# Designing a minibinder for a winged helix-turn-helix regulator

The target is a winged helix-turn-helix transcriptional regulator from Dyadobacter.

Target sequence: MENHINTRLLFKVIYILKRLTDEWGDTVFTQLLPGFKIGYVPVFMCIGTDGISNNEVARELQITKMAASKIIKELFALKLITSEKDPLDARSERITLTSKGIEISAKVKESASGIVDEYRKITGDENYDAAIDVLLAITRYHEEIKIRN

Starting binder, the first reference: SAAQAARRELARLAQEYFERLLRAVQERLASSTNPEIQGNARYVIKQVKDALDAIRDVRSEDEVPDDFPDFVADQRSRLGLPLFFLFFDDDQ

The predicted pose of the binder on its target:
């Protein structure tokens, strides 16, 4: 349709890209499992078969424990995760993927790989990799500033 | 406790804030014919509705989580640039 990006302002470009890829993800992931939203993906991808706690998820993603807990509750309702008491701390829970969770996780990874393949077709591999390198360099700069402060 | 009472009042104020914001963004969506603005507004509406869901859940519980103020601050921070681009950086 029309060109939705007419700016070279980095912050606006990043915001629009994030919005458009979230919209893509919501469409794709709802088709994988009704009720599964793109916003659950970062939390869901933190959870494996070895176990993780709510606090560890919150720390890894730099979100509040409340925000992590809300999404974890939704993942439980979708039967994608299960929990058990931490043997070292009876008040703490270890969260792992169910069999359904493992299946859905694999499909999420496959969808992510597929859309990246499409991006590479659009840009060419060299341009795609250079763009990622640029974004990673900018990311490292901001992480370094955060540490010094 | 005094801390719980303060957090409950924040939850009430936060709900009012996000409800007003939701109405403002919905009006912006309804009044615009610009697809970029419409897409931005729909995206913000989803974020605000998710925040309202979480706040309403908190208000239905006996105790407000200790990190609820941090949650509210984080939600407002995440909306800063989206709201700026929606209301202050577009051609009408």
């Amino acid at each position: 349709m029309e060109n939705h990006i007419n700016t070279r302002l980095l912050f606006k470009v990043i915001y629009i890209l994030k919005r458009l890829t979230d919209e893509w993800g919501d469409t794709v992931f709802t088709q994988l499992l009704p009720g599964f939203k793109i916003g659950y993906v970062p939390v869901f991808m933190c959870i494996g078969t070895d176990g993780i706690s709510n606090n560890e998820v919150a720390r890894e993603l730099q979100i509040t424990k409340m925000a992590a807990s809300k999404i974890i509750k939704e993942l439980f309702a979708l039967k994608l995760i299960t929990s058990e008491k931490d043997p070292l701390d009876a008040r703490s829970e270890r969260i792992t993927l169910t069999s359904k969770g493992i299946e859905i996780s694999a499909k999420v990874k496959e969808s992510a790989s597929g859309i990246v393949d499409e991006y590479r077709k659009i840009t060419g591999d060299e341009n795609y990799d250079a763009a990622i390198d640029v974004l990673l360099a900018i990311t490292r700069y901001h992480e370094e500033i955060k540490i010094r402060n | 406790s005094a801390a719980q009472a303060a957090r409950r009042e924040l939850a009430r104020l936060a709900q009012e804030y996000f409800e007003r914001l939701l109405r403002a963004v919905q009006e912006r969506l309804a009044s615009s014919t610009n697809p970029e603005i419409q897409g931005n507004a729909r995206y913000v509406i989803k974020q605000v509705k998710d925040a309202l869901d979480a706040i309403r859940d908190v208000r239905s519980e006996d105790e407000v989580p200790d990190d609820f103020p941090d949650f509210v601050a984080d939600q407002r921070s995440r909306l800063g640039l989206p709201l700026f681009f929606l209301f202050f950086d577009d051609d009408q």

All structures and effects on binding described here come from computer prediction, not from laboratory experiments.

## The binder's helices and the target's charged residues

The first design carries P35→A/K46→H/D57→E, and its expected effect on affinity is about nil. All three positions lie in binder helix 2. P35 only grazes target H4, and alanine makes no lasting contact. K46 forms a salt bridge with target D26, whereas histidine, shorter and mostly uncharged, just brushes target D26 and K37. At position 57, the longer glutamate trades a bridge to target K70 for one to K73. Either these charge pairs are dispensable or the changes offset each other. The reference is unchanged.

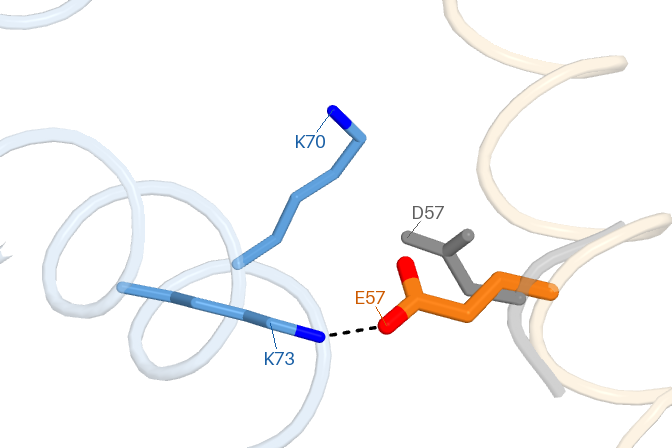
D57→E beside target K70 and K73, with the old side chain in gray, the new one in orange and target residues in blue. Each close-up shows one of several predicted models, with close polar atoms joined by dashes; some don't hold up in repeat predictions, and the text doesn't count them.

Consider G39→A/V44→I, also in helix 2, which is predicted to help binding. Contacts hardly change: A39 lightly touches target R19, where glycine grazed R19 and E23, and I44 brushes target Y15 just as valine did. Alanine favors a helix more than glycine does, so a steadier helix is one possible reason, though neither mutation is tested alone. This design becomes the reference.

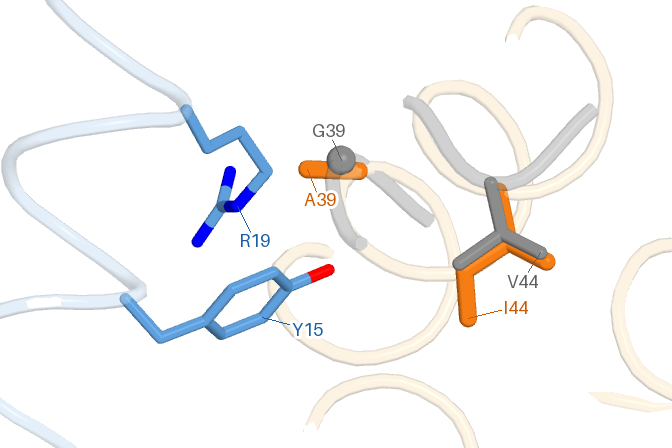
G39→A/V44→I with target Y15 and R19.

With A51→I/F71→Y/D91→P in place, the binder is predicted to bind better again. Position 51, in helix 2, has no steady target contact with either side chain. In helix 3, Y71 lies against target M66 and A67 as phenylalanine did, keeping the ring and adding a hydroxyl. Proline at loop position 91 gives up a faint contact with target K12. Elsewhere, a salt bridge appears between binder D50 and target K37. It may contribute, but no single mutation can take the credit. All three pass into the new reference.

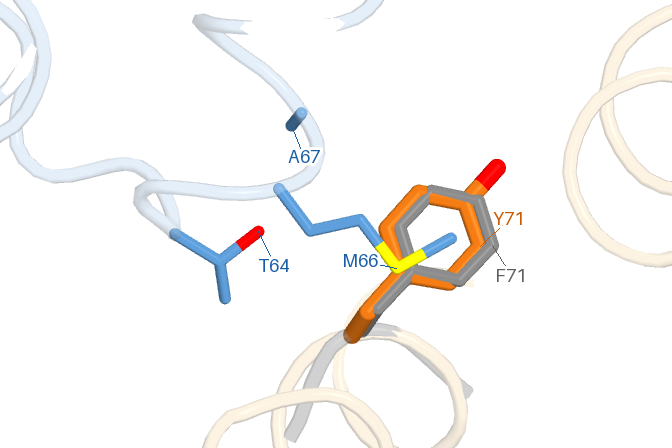
F71→Y with target T64, M66 and A67.

## Polar contacts from helix 2 and the following loop

Once A39→E/N40→L/D67→N is introduced, the predicted interaction weakens sharply, and the model cannot place the binder with confidence. In the reference, A39 sits lightly against target R19 and E23, while N40 rests on target Y15 and hydrogen-bonds to it. D67, in the loop before helix 3, hydrogen-bonds to the backbone of target K65 and M66. Leucine has no side-chain group for hydrogen bonding, asparagine lacks the charge that suits aspartate to backbone NH groups, and glutamate puts an acid near target E23. Any of these could be responsible, and the design is dropped.

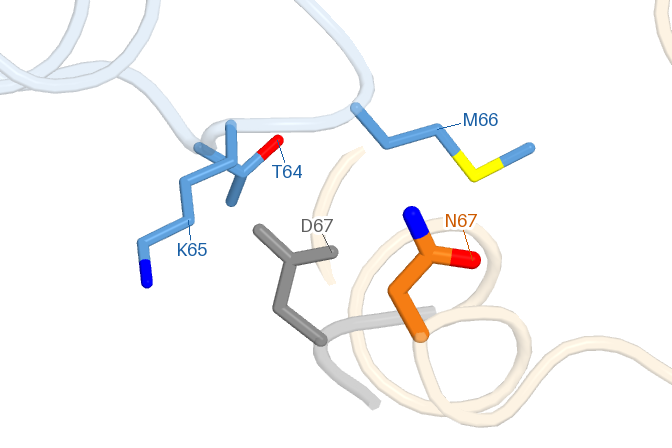
D67→N with target T64, K65 and M66.

By the model's reckoning, D57→S/D70→S binds about as well as the reference. D57, which in this reference pairs with target K73, becomes a serine that only skims that lysine. Position 70, in helix 3, touches target T64 lightly before and after. The bridge from position 57 therefore seems to matter little, perhaps because water competes well for such charges. Neither serine is carried forward.

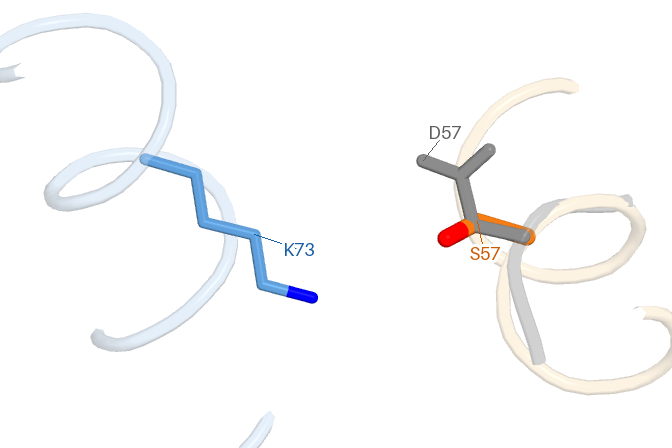
D57→S beside target K73.

For E36→V/D57→N, the expected effect on affinity is strongly detrimental. E36, in helix 2, loses its salt bridge to target R19, and the valine settles against target H4 instead. N57 has no steady contact in place of the bridge to target K73. Since the previous design gives up that bridge at no apparent cost, its loss alone is an unlikely explanation. Valine's poor fit in helices, or the removal of both acids together, may matter. The reference stays.

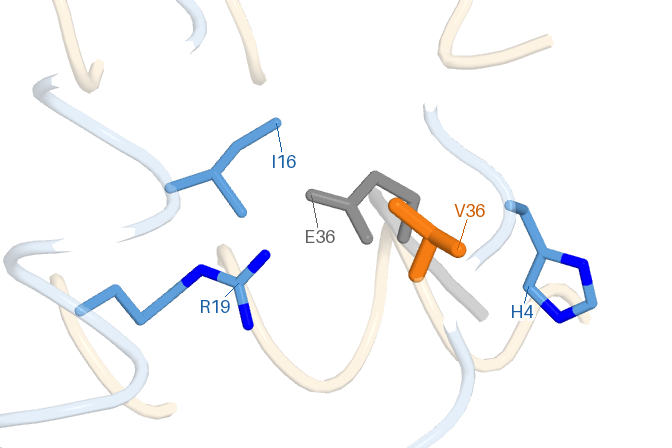
E36→V with target H4, I16 and R19.

Next comes E36→H/D67→I/L81→E, which is predicted to hurt binding badly and yields no reliable complex. Histidine replaces the acid paired with target R19. Isoleucine cannot reproduce the hydrogen bonds from D67 to the backbone of target K65 and M66. In helix 3, glutamate puts a charge where L81 grazes the nonpolar ring of target F11. Both designs that replace D67 fare very poorly, which suggests it matters, although each carries other mutations. This one is also set aside.

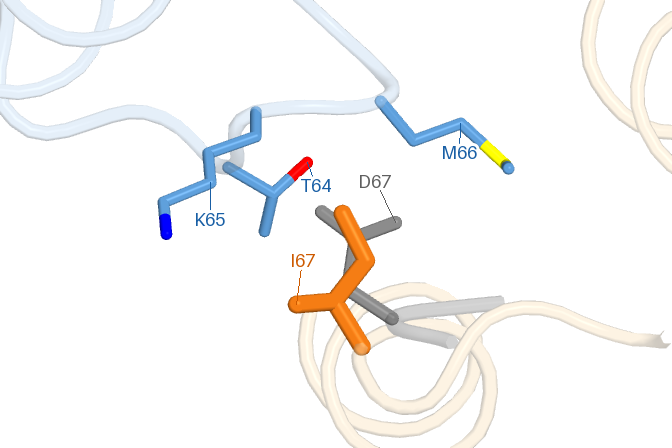
D67→I with target T64, K65 and M66.

## Helix 2 opposite target Y15 and R19

With Y43→R alone, the binder is expected to bind far worse, and its position on the target becomes uncertain. Y43 lies against target Y15, R19 and D22 and hydrogen-bonds to D22. Tyrosine suits this mixed surface, offering a flat ring for packing and a hydroxyl for the acid. Arginine could in principle pair with target D22, but it lacks the ring and brings positive charge close to target R19. This single mutation gives direct evidence that position 43 is important, and the tyrosine stays.

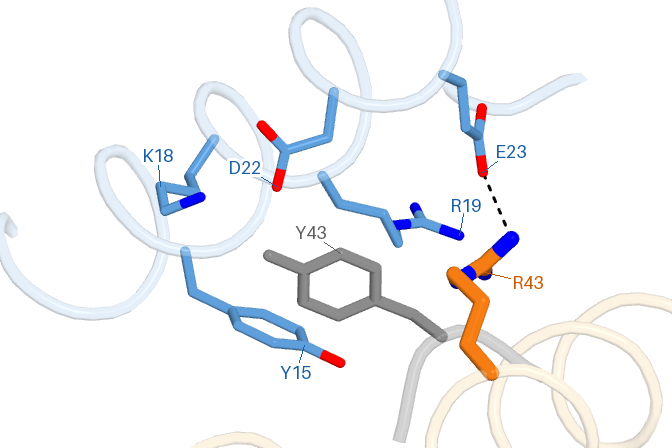
Y43→R among target Y15, K18, R19, D22 and E23.

When E36→K is introduced, the predicted interaction remains about as strong. The bridge to target R19 disappears, and lysine finds no steady partner. Meanwhile, binder F84 and F85 come to rest on target I5, and binder D89 hydrogen-bonds to its backbone, which may compensate. An acid at position 36 is thus not essential, and losing this bridge cannot by itself account for the valine and histidine designs. The reference keeps E36.

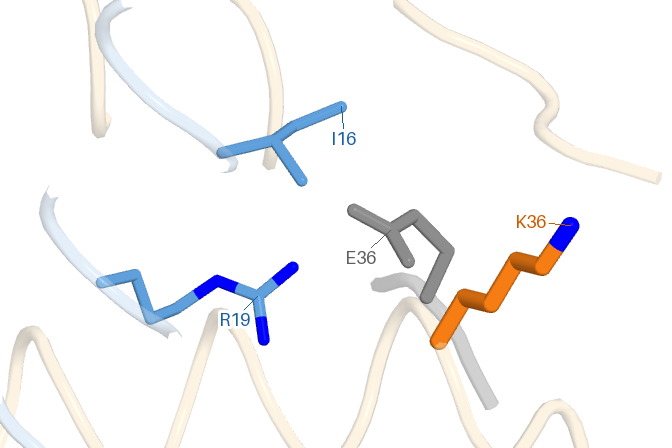
E36→K with target I16 and R19.

The model rates the I37→T variant a stronger binder than the reference. Neither isoleucine nor the smaller, polar threonine makes steady target contact from this helix 2 position. The gains appear elsewhere: binder F85 packs against target L9, and binder D90 forms a salt bridge with target K12. The effect is presumably indirect, perhaps a small shift in how the helices sit, but the contacts do not reveal the mechanism. This design becomes the reference.

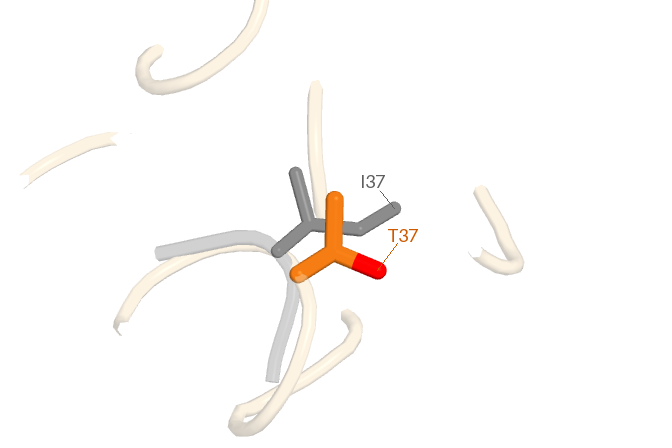
I37→T, with no target residue near enough to be drawn.

The predicted effect of N40→L/I44→K/P82→G on affinity is severely detrimental, with no dependable binding arrangement. All three reference residues touch target Y15: N40 through packing and a hydrogen bond, I44 lightly, and P82 by packing from helix 3. The mutations remove the polar amide, introduce a charge and strip away the proline ring. Dismantling the surroundings of target Y15 is a likely cause, though the individual shares are unknown. None is retained.

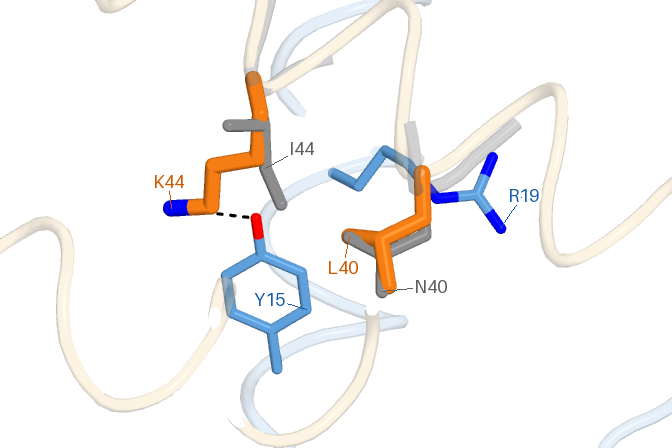
N40→L/I44→K with target Y15 and R19.

Now take N40→F/A54→N/Y71→I, which is also predicted to hurt binding greatly and leaves the complex poorly defined. Phenylalanine is bulkier than N40 and cannot make its hydrogen bond to target Y15. Asparagine enlarges the small A54 that sits against target K70, and isoleucine removes the ring resting on target M66 and A67. Every design replacing N40 does very badly, but none changes it alone. The reference stands.

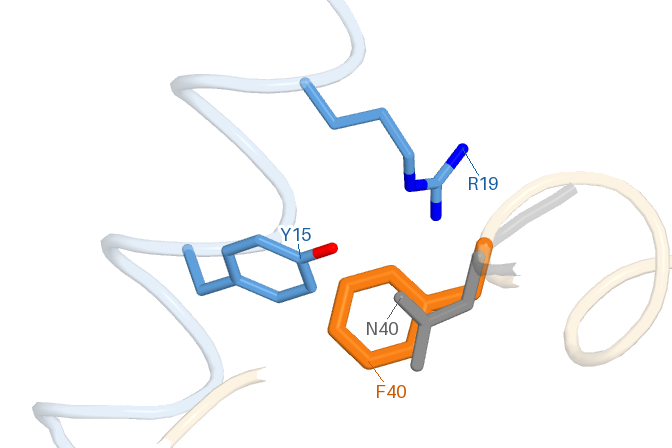
N40→F beside target Y15 and R19, with the variant laid onto the reference's pose.

With I44→L, the modelled binding is essentially the same. Leucine brushes target Y15 as its isomer does, and binder L81 now packs on target F11 without a clear benefit. Position 44 appears to accept either nonpolar shape, as might be expected for so light a contact. Isoleucine is kept.

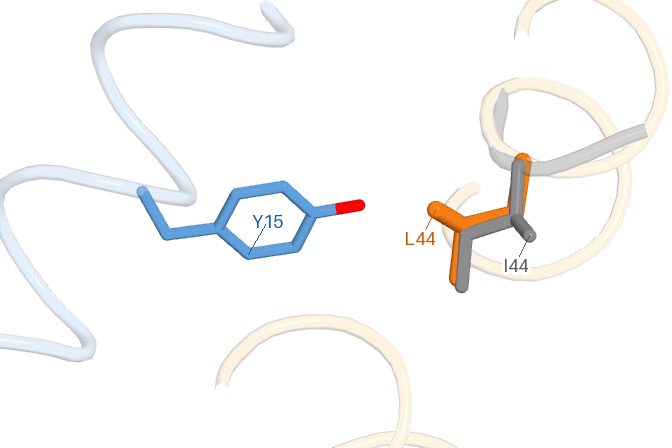
I44→L beside target Y15.

## Packing near target F11 and K70

Once F85→V is made, the predicted interaction weakens. From helix 3, the phenylalanine ring spans target L9, F11, K12 and Y15, whereas valine reaches only K12. The bridge from binder D90 to target K12 is lost too, and new packing of binder L81 on target F11 does not make up the difference. This patch seems to need a large nonpolar side chain, so F85 remains.

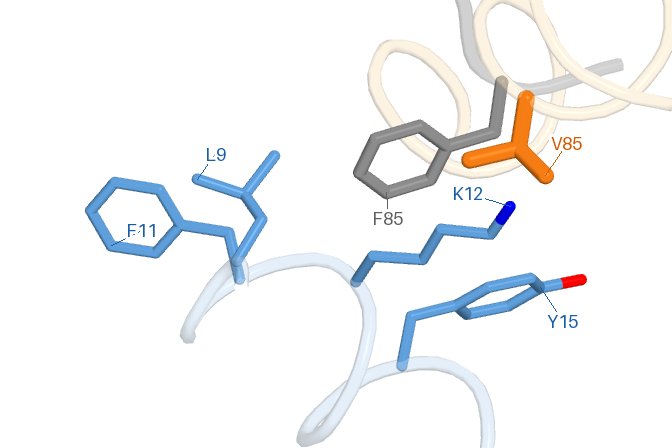
F85→V with target L9, F11, K12 and Y15.

According to the model, A54→Y makes a much weaker binder than the reference. Alanine in helix 2 sits against target K70, while tyrosine reaches both K70 and M66, and binder D67 also gains packing on M66. However, binder V58 loses target M66, and binder F85 loses target L9. The large ring probably nudges the binder out of its fit, so extra local contact comes at a cost across the interface. The alanine is kept.

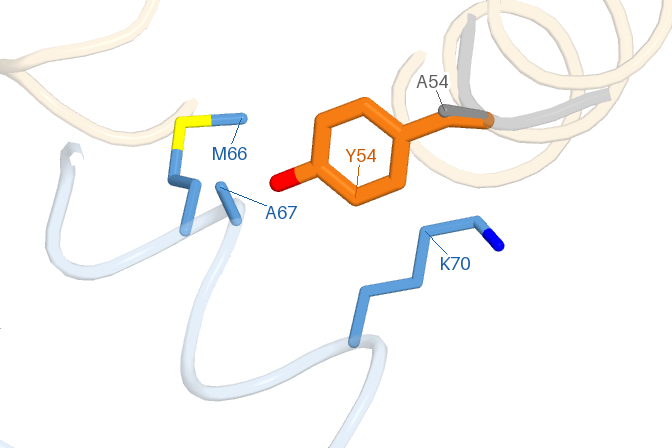
A54→Y with target M66, A67 and K70.

## The interface as a whole

The best design combines I37→T/G39→A/V44→I/A51→I/F71→Y/D91→P. It is predicted to bind far better than the starting binder, with a confidently modelled interface.

Final sequence: SAAQAARRELARLAQEYFERLLRAVQERLASSTNPETQANARYIIKQVKDILDAIRDVRSEDEVPDDFPDYVADQRSRLGLPLFFLFFDDPQ

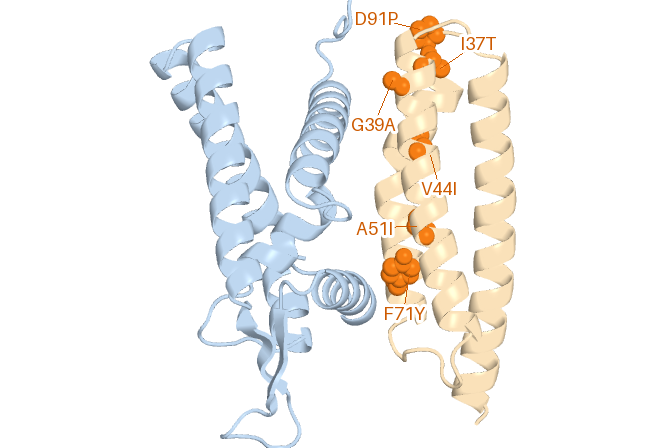
The final complex, with the target in pale blue, the binder in pale orange and side chains that differ from the start as orange spheres.

The predictions favor a binder that covers two patches. Around target Y15, they favor tyrosine at binder position 43, for packing and a hydrogen bond to target D22, and a large nonpolar ring at 85, reaching target L9, F11 and K12. Single mutations support both. N40 and P82 complete this patch and look worth keeping, although the evidence comes from combined mutations.

Around target M66, the favored design has binder V58, P65, F68 and Y71 for packing, D67 for hydrogen bonds to the target backbone, and a small alanine at 54 against target K70. Of these, only position 54 is tested alone.

Salt bridges join binder E36 to target R19, binder K46 to target D26, and binder D89 and D90 to target K12. The charges at 36, 46 and 57 each appear replaceable in at least one design, and residues with little or no target contact, such as T37, can still improve predicted binding. The predictions argue against arginine at 43, a small side chain at 85 and bulk at 54, and, less directly, against giving up the hydrogen bonds of N40 and D67.